# Substitutions in a nanobody against a Brachyspira PepSY-like protein

The target is a putative beta-lactamase-inhibitor-like PepSY-like domain-containing protein from Brachyspira.

Target sequence: MTNSLNLFIKITPSQLPENIRRFIASNYSKAKIVYIDKVKDQYEIKLSNGTYINFDKNGAWNYISSDDKLSENILPKTIASKIKNIMKKYNNAYVFEISKRIEFYRIRLTNSLEICIKNNGQLIIA

Starting nanobody, numbered sequentially rather than by an antibody scheme: DVQLVESGGGLVQPGGSLRLSCVASGFTFSSADMGWVRQAPGKGLEWVSYILSSGITVYADSVEGRFAISRDNAKNTLYLQMNRLKPEDTAVYYCAKEYVIFGRRGGGFEWIAGQGTQVTVSS

A model of the two together, with the target as the first chain:
Amino acid sequence: MTNSLNLFIKITPSQLPENIRRFIASNYSKAKIVYIDKVKDQYEIKLSNGTYINFDKNGAWNYISSDDKLSENILPKTIASKIKNIMKKYNNAYVFEISKRIEFYRIRLTNSLEICIKNNGQLIIA
Amino acid sequence: DVQLVESGGGLVQPGGSLRLSCVASGFTFSSADMGWVRQAPGKGLEWVSYILSSGITVYADSVEGRFAISRDNAKNTLYLQMNRLKPEDTAVYYCAKEYVIFGRRGGGFEWIAGQGTQVTVSS
């Protein structure tokens, strides 16, 4: 698909789908929206706390990154618990990027480690 | 321009094996997350396997233990080894490259796929 134009349209918070607005209000209530880019019914939101969040056409997040440490609270409980256990082994490293793929989560740490966990909780080690 | 050219499909009996190849060009192959998707007759696209630039591999439950994805970064080539093939594996198989819409790694995922290669599993 080599001839697609990816024109970003800046939108206001009131133009966000309601489920996305609720997600931000529930999980990032103390941060302000810096900008919202829209293309092909997908959204990227930059927050004042240095967080970027992307949402798919259904309003489900599929990517989060931060300039600082990410909270695992947005992940399913089982997956968040497994990440916390793994992190006990790595002093001075923290999660800065989480992407949700079709059947797994990709988690990147500041020490260059990459962790993949299937939606059913199965840990995949490189 | 991104180009993905699949090959290696064919007719095979149940229980047989095939090895698919995908030659890639137009991007830095070693840095790309790649995968295989398939489309059975009259059905939608089904994700088969993923291989990250780091070498981590992930499989759909329906193929885990039977299929093995691999890459050769020196040859810009992605592979799918398919063993113990079943009639339900009959599909067009597409090599796919993930790309990001918003210009950030990992954000706004879309797929670029090749033309596909037919795999038919029939007695």

Nothing here is measured; every structure and every effect on binding is a computed prediction.

## CDR1 and CDR2 at the target's Arg101 and Phe104

The first design combines D33K and Y50M. The binder's Asp33, in CDR1, forms salt bridges with target Arg101 and Arg106, while its Tyr50, in CDR2, rests on target Phe104. The takeaway for this pair is that predicted binding deteriorates sharply, and the starting design stays.

The variant cannot be placed on the target with confidence. A lysine facing arginines would turn attraction into repulsion, which is a likely cause, but losing the ring at position 50 may also contribute.

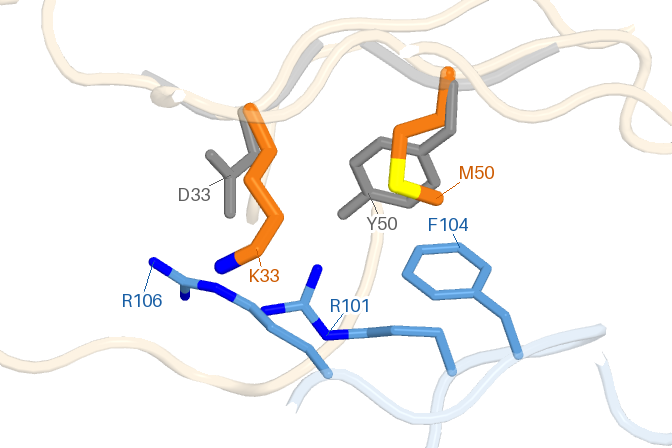
D33K and Y50M laid onto the starting pose, with old side chains in gray, new ones in orange, and target Arg101, Phe104 and Arg106 in blue. Here and below, any dashes link polar atoms that lie close in one sampled model; the text follows the consensus of the predictions, so the two can differ.

## Around CDR3, near the target's Gln42

Next come I101Y and G108N. The binder's Ile101, in CDR3, lies against target Val39, and its Gly108 only grazes target Gln42, Asn54 and Asn62. The predicted outcome is no real change in binding, so neither is kept.

Tyr101 reaches target Asn6 and Gln42 as well as Val39. Asn108 hydrogen-bonds to target Gln42 and the backbone of Phe55, and the binder's Tyr99 gains a hydrogen bond to target Asn6. These bonds may only repay the cost of taking polar groups out of water.

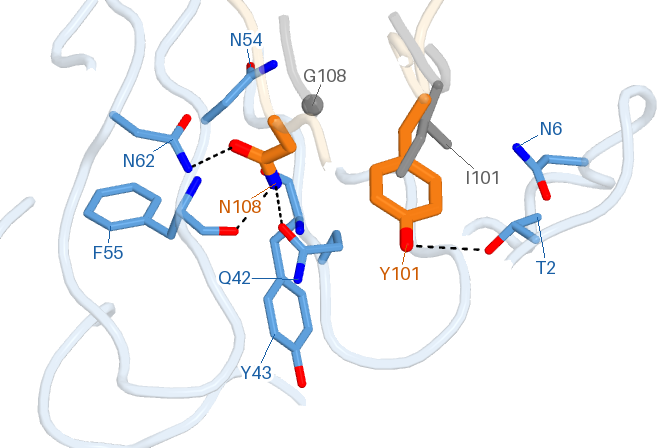
I101Y and G108N among target Thr2, Asn6, Gln42, Tyr43, Asn54, Phe55 and Asn62.

## The face spanning the target's Arg101 to Lys118

The binder is now altered by L52N, at a CDR2 leucine that lightly brushes target Arg101, Phe104, Arg106, Glu114 and Cys116. Its predicted grip is thereby greatly loosened, and the leucine stays.

No reliable complex emerges. Such light contacts hardly explain so large an effect, but the leucine may shield neighbouring interactions from water or support the loop in a way that a polar amide cannot.

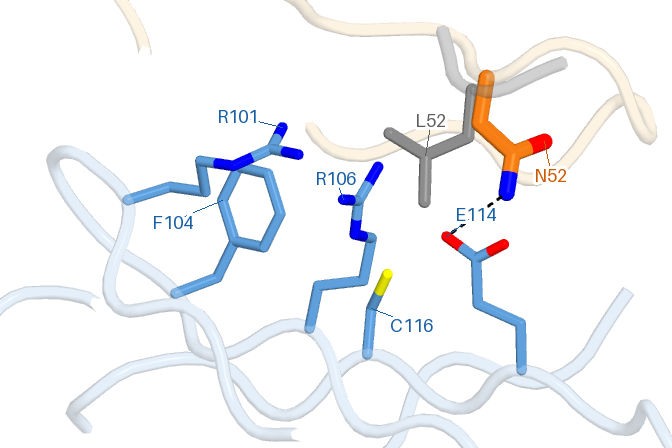
L52N beside target Arg101, Phe104, Arg106, Glu114 and Cys116.

Another design pairs Y59F with I112V. The binder's Tyr59, in CDR2, hydrogen-bonds through its backbone to target Lys118, and its framework Ile112 has no lasting contact with the target. Against the best design so far, this variant roughly ties on predicted affinity and is set aside.

Phe59 keeps the hydrogen bond, which never involves the tyrosine hydroxyl, and Val112 remains out of steady contact.

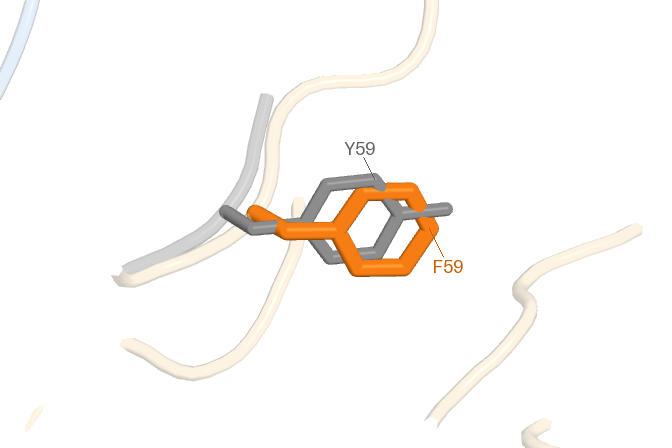
Y59F, with no target residue near enough to be drawn.

D33Q and E98D both change acids that face target Arg101. Asp33 pairs with it and with target Arg106, while Glu98, in the binder's CDR3, lies along Arg101 and forms its own salt bridge. For this variant, the interface is predicted to bind far worse, so both original residues remain.

The binding mode becomes uncertain. Glutamine removes a charge and aspartate shortens the reach of another, so either could weaken the hold on the arginine.

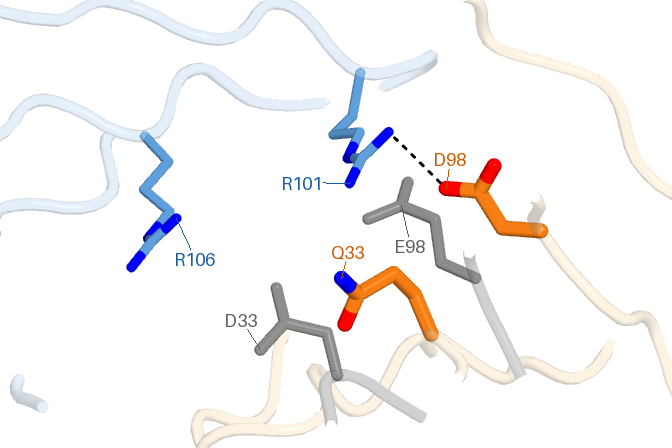
D33Q and E98D with target Arg101 and Arg106.

L52H comes next, together with G106S. The binder's Leu52 skims the target surface around Phe104 and Arg106, and its Gly106 just reaches target Tyr63. The takeaway here is that computed binding falls steeply, and both are dropped.

There is no trustworthy pose to inspect. Since L52N does similar damage alone, the polar, rigid histidine is the stronger suspect, although this design cannot clear the serine.

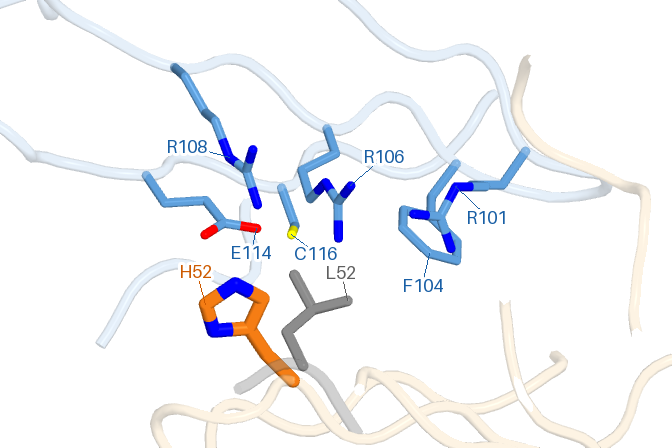
L52H with target Arg101, Phe104, Arg106, Arg108, Glu114 and Cys116.

## CDR3 and the stretch that follows it

E110K reverses the charge of the binder's Glu110, which hydrogen-bonds to target Gln42. The outcome is essentially unchanged predicted binding, and the substitution is not carried forward.

Lys110 makes only glancing contact with target Asp41 and Gln42, and the binder's Phe109 comes away from target Ser99. Apparently the glutamate's hydrogen bond is worth little.

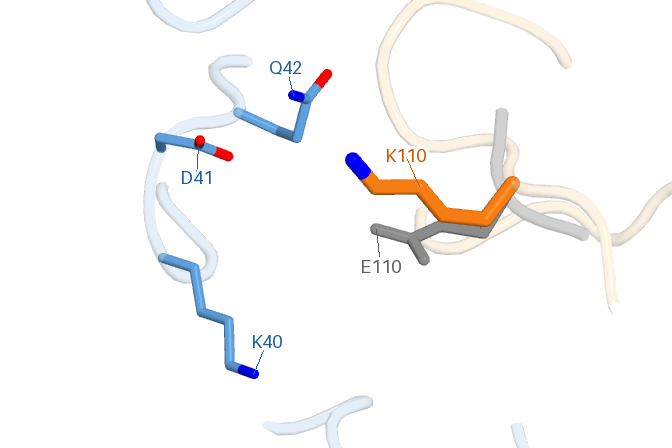
E110K near target Lys40, Asp41 and Gln42.

The binder is next altered by G103R, at a CDR3 glycine with no consistent partner on the target. Its modelled grip stays about as it was, and the glycine is retained.

Arg103 does lie against target Phe8, but the cost of ordering a long, flexible side chain may cancel the benefit.

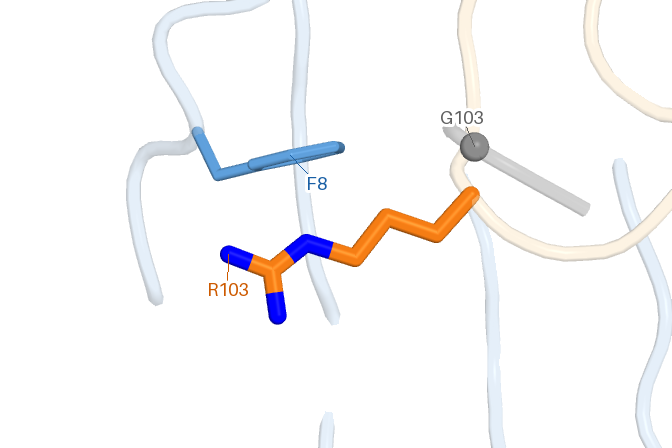
G103R and target Phe8.

R104G and F109Y are made together. The binder's Arg104, in CDR3, forms a salt bridge with target Glu44 and leans on Tyr52; its Phe109 sits against target Asn62, Tyr63, Ser99 and Arg101. Against the best design so far, this variant wins on predicted affinity, and both substitutions are carried forward.

The contacts do not explain the gain: Gly104 gives up the arginine's interactions, and Tyr109 keeps the phenylalanine's partners except Tyr63. Glycine might relax the loop, or the tyrosine hydroxyl might suit its polar surroundings, but neither can be credited separately.

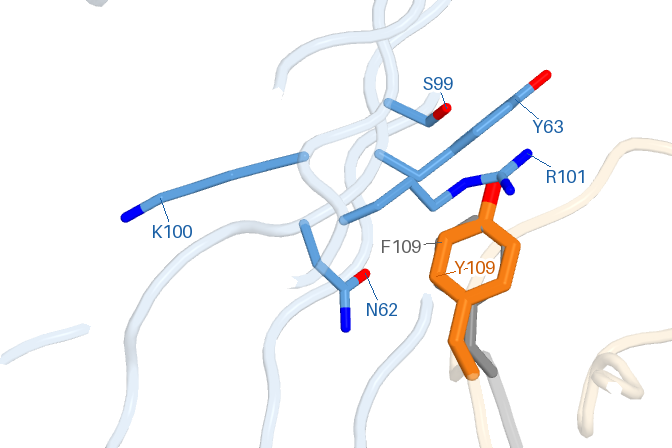
F109Y among target Asn62, Tyr63, Ser99, Lys100 and Arg101.

## Around the target's Phe104

Y50I replaces the CDR2 tyrosine, which in the current complex covers target Phe104 and hydrogen-bonds to target Arg101. For this variant, the interface is expected to bind better, and it becomes the best design so far.

Ile50 keeps the Phe104 contact without the hydrogen bond, and the binder's Trp47 now meets the same ring. Further away, its Ile101 backbone gains a hydrogen bond to target Asn6, and its Tyr109 to target Ser99. A smaller hydrophobic side chain plausibly lets the surfaces settle closer together.

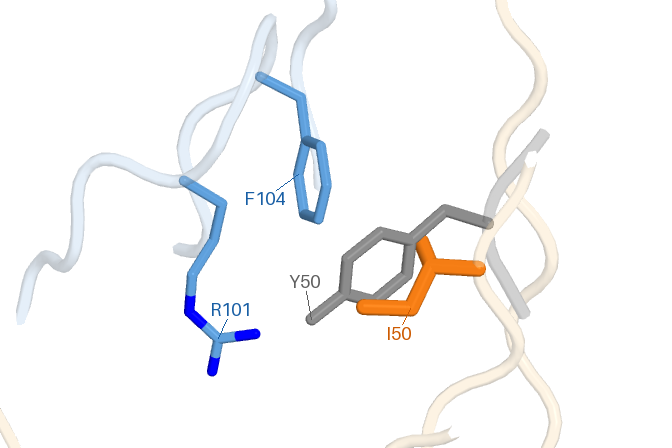
Y50I beside target Arg101 and Phe104.

On this background, L52V is combined with E98D. The binder's Leu52 is in faint contact with target Arg101, Arg106, Glu114 and Cys116, and its Glu98 still lies along Arg101 in a salt bridge. The takeaway is a severe drop in predicted binding, and neither substitution is kept.

The variant finds no convincing position on the target. Both substitutions preserve chemical character while shortening the side chain, which suggests that reach or shape matters at one site or both.

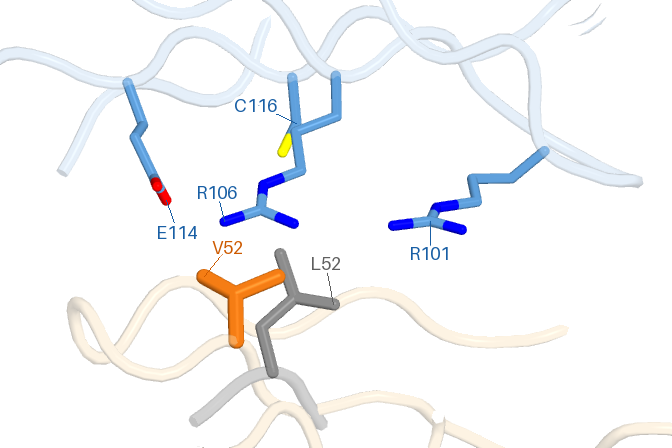
L52V with target Arg101, Arg106, Glu114 and Cys116.

## Along the target's Val39 and Glu44

The next design carries G106L and I112T. The binder's Gly106 sits just within reach of target Glu44, Asn54 and Tyr63, while its Ile112 makes no stable contact. The predicted outcome is a loss of binding, so both are discarded.

Leu106 presses against target Val39, Gln42 and Glu44, the binder's Arg105 also meets Glu44, and Thr112 grazes target Met1. Meanwhile the binder's Ile101 loses target Asn6 and Val39, and its Phe102 loses target Asp37. The leucine seems to compete for surface that CDR3 already uses, though the threonine's share is unknown.

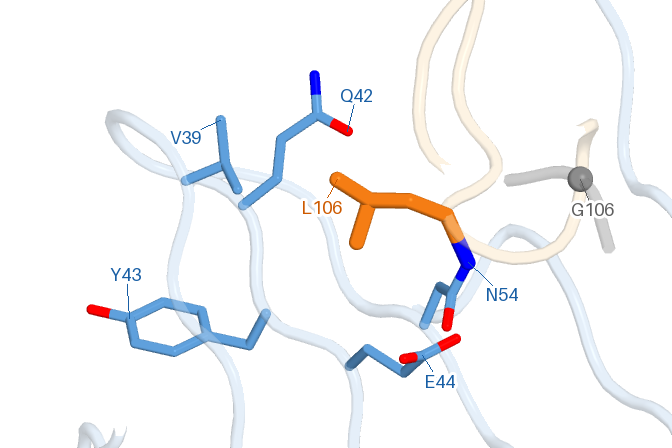
G106L, with the earlier binder laid onto the new pose, near target Val39, Gln42, Tyr43, Glu44 and Asn54.

I101V trims the CDR3 isoleucine that touches target Val39 and bonds through its backbone to target Asn6. The binder's predicted grip is left much as it was, and Ile101 stays.

Val101 still touches Val39 but lacks the hydrogen bond, so neither that bond nor the extra carbon appears to matter much.

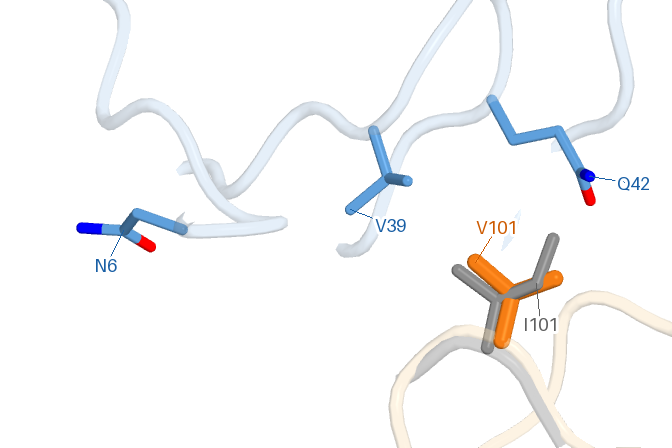
I101V with target Asn6, Val39 and Gln42.

## The target's Ile124 and Tyr63 patches

V58L and R105K affect separate patches. The binder's Val58, in CDR2, nestles against target Phe104, Lys118 and Ile124. Its Arg105 lies on target Tyr52 and Tyr63, with a backbone hydrogen bond to the latter. Against the best design so far, this variant loses on computed affinity and is not adopted.

Leu58 adds target Cys116, and the binder's Ile56 picks up target Ile124. Lys105 keeps Tyr52 and the backbone bond but no longer packs against Tyr63, and the binder's Tyr109 loses its bond to target Ser99. Arginine's flat guanidinium may suit the tyrosines better, or the larger leucine may shift the fit.

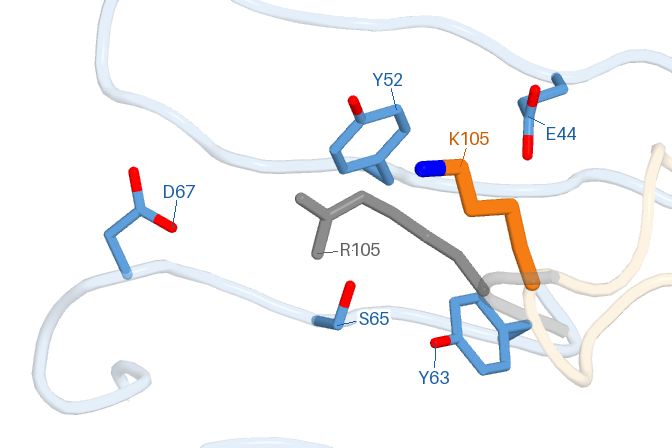
R105K among target Glu44, Tyr52, Tyr63, Ser65 and Asp67.

## Between the target's Gln42, Asn54 and Asn62

I101V returns, this time with G108P. The binder's Ile101 contacts target Asn6 and Val39, and its Gly108 hovers at the edge of contact with target Gln42, Asn54 and Asn62. For this variant, the modelled interface binds better, and both substitutions are carried forward.

Pro108 fits against the residues that glycine only approaches, and Val101 shifts to target Gln42. The binder's Gly107 backbone now hydrogen-bonds to target Asn54 and its Phe102 reaches target Lys38, although its Glu110 loses a salt bridge to target Lys40. Because I101V alone is neutral, proline probably drives the gain by filling space and stiffening the backbone.

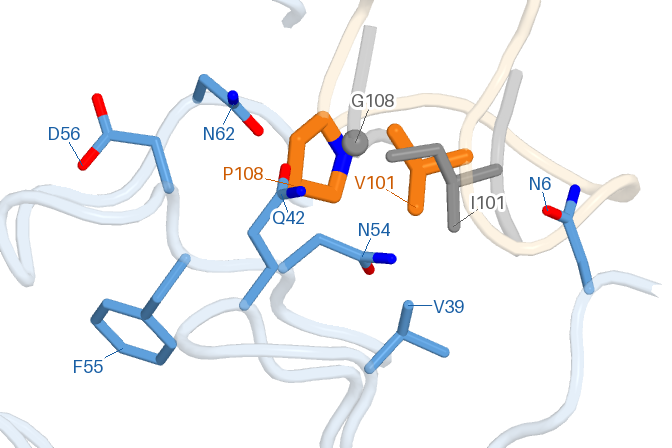
I101V and G108P with target Asn6, Val39, Gln42, Asn54, Phe55, Asp56 and Asn62.

## Beside the target's Arg106 and Asn54

L52H is now made alone, in a binder whose Leu52 rests against target Arg106. The takeaway is that predicted binding deteriorates greatly, and leucine is retained.

The complex cannot be modelled reliably, and here the histidine is solely responsible. Taken with asparagine and, less cleanly, valine, this suggests that the site needs both the shape and the hydrophobicity of leucine.

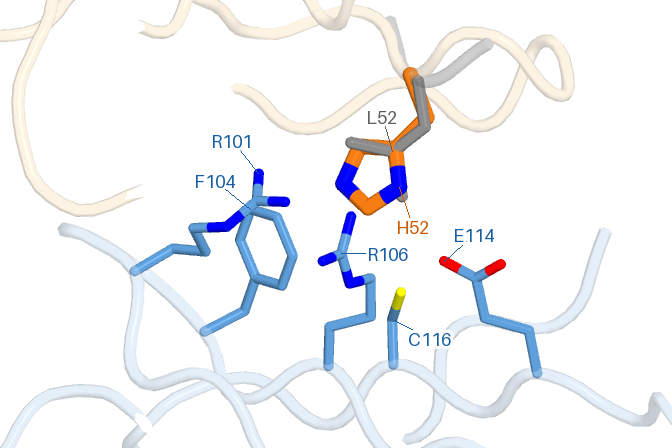
L52H beside target Arg101, Phe104, Arg106, Glu114 and Cys116.

P108Q replaces the binder proline seated on target Gln42, Asn54 and Asn62. The outcome is a predicted loss of binding, so proline stays.

Gln108 hydrogen-bonds to target Gln42 and Asn62, but its neighbours let go: Gly107 loses its bond to target Asn54, Val101 leaves target Gln42, and Arg105 stops packing against target Tyr63. As with the earlier asparagine, new hydrogen bonds bring no gain, which suggests that this position serves mainly to shape the loop.

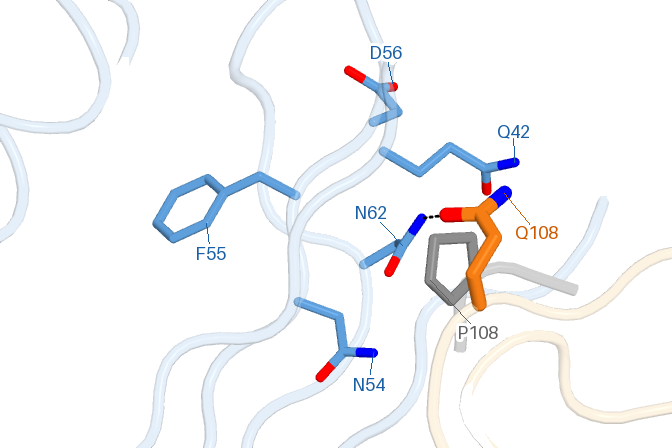
P108Q among target Gln42, Asn54, Phe55, Asp56 and Asn62.

## The whole interface

The best design overall carries Y50I, I101V, R104G, G108P and F109Y, and is predicted to bind far better than the start, with a confidently modelled interface.

Final sequence: DVQLVESGGGLVQPGGSLRLSCVASGFTFSSADMGWVRQAPGKGLEWVSIILSSGITVYADSVEGRFAISRDNAKNTLYLQMNRLKPEDTAVYYCAKEYVVFGGRGGPYEWIAGQGTQVTVSS

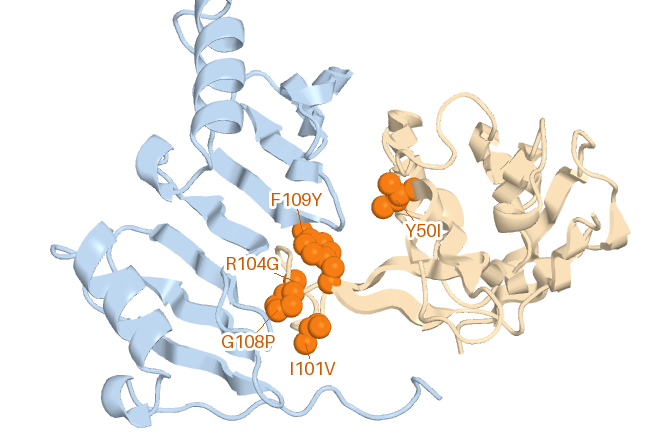
The final complex, with the target in pale blue, the binder in pale orange, and side chains that differ from the start as orange spheres.

The predictions favor a hydrophobic patch over the target's Phe104, Cys116 and Ile124, built from the binder's Trp47, Ile50, Ile56 and Val58, with Leu52 alongside on target Arg106. Acids flank it: binder Asp33 and Glu98 pair with target Arg101, and binder Asp61 and Glu64 with target Lys118. The binder's aromatic Phe102 spreads over target Phe8 and the strands around Val39 and Glu44. Of these positions, only 50 and 52 are tested singly; the other roles are inferred from contacts or paired substitutions.

Further along the binder, the predictions favor proline at 108 and the combination of Gly104 with Tyr109, and more tentatively Arg105 and Gly106. Positions 59, 101, 103 and 110 tolerate the substitutions tried. The predictions argue against replacing Leu52, removing or shortening the acids facing target Arg101, and adding bulk or hydrogen bonds at the expense of contacts that neighbouring residues already make.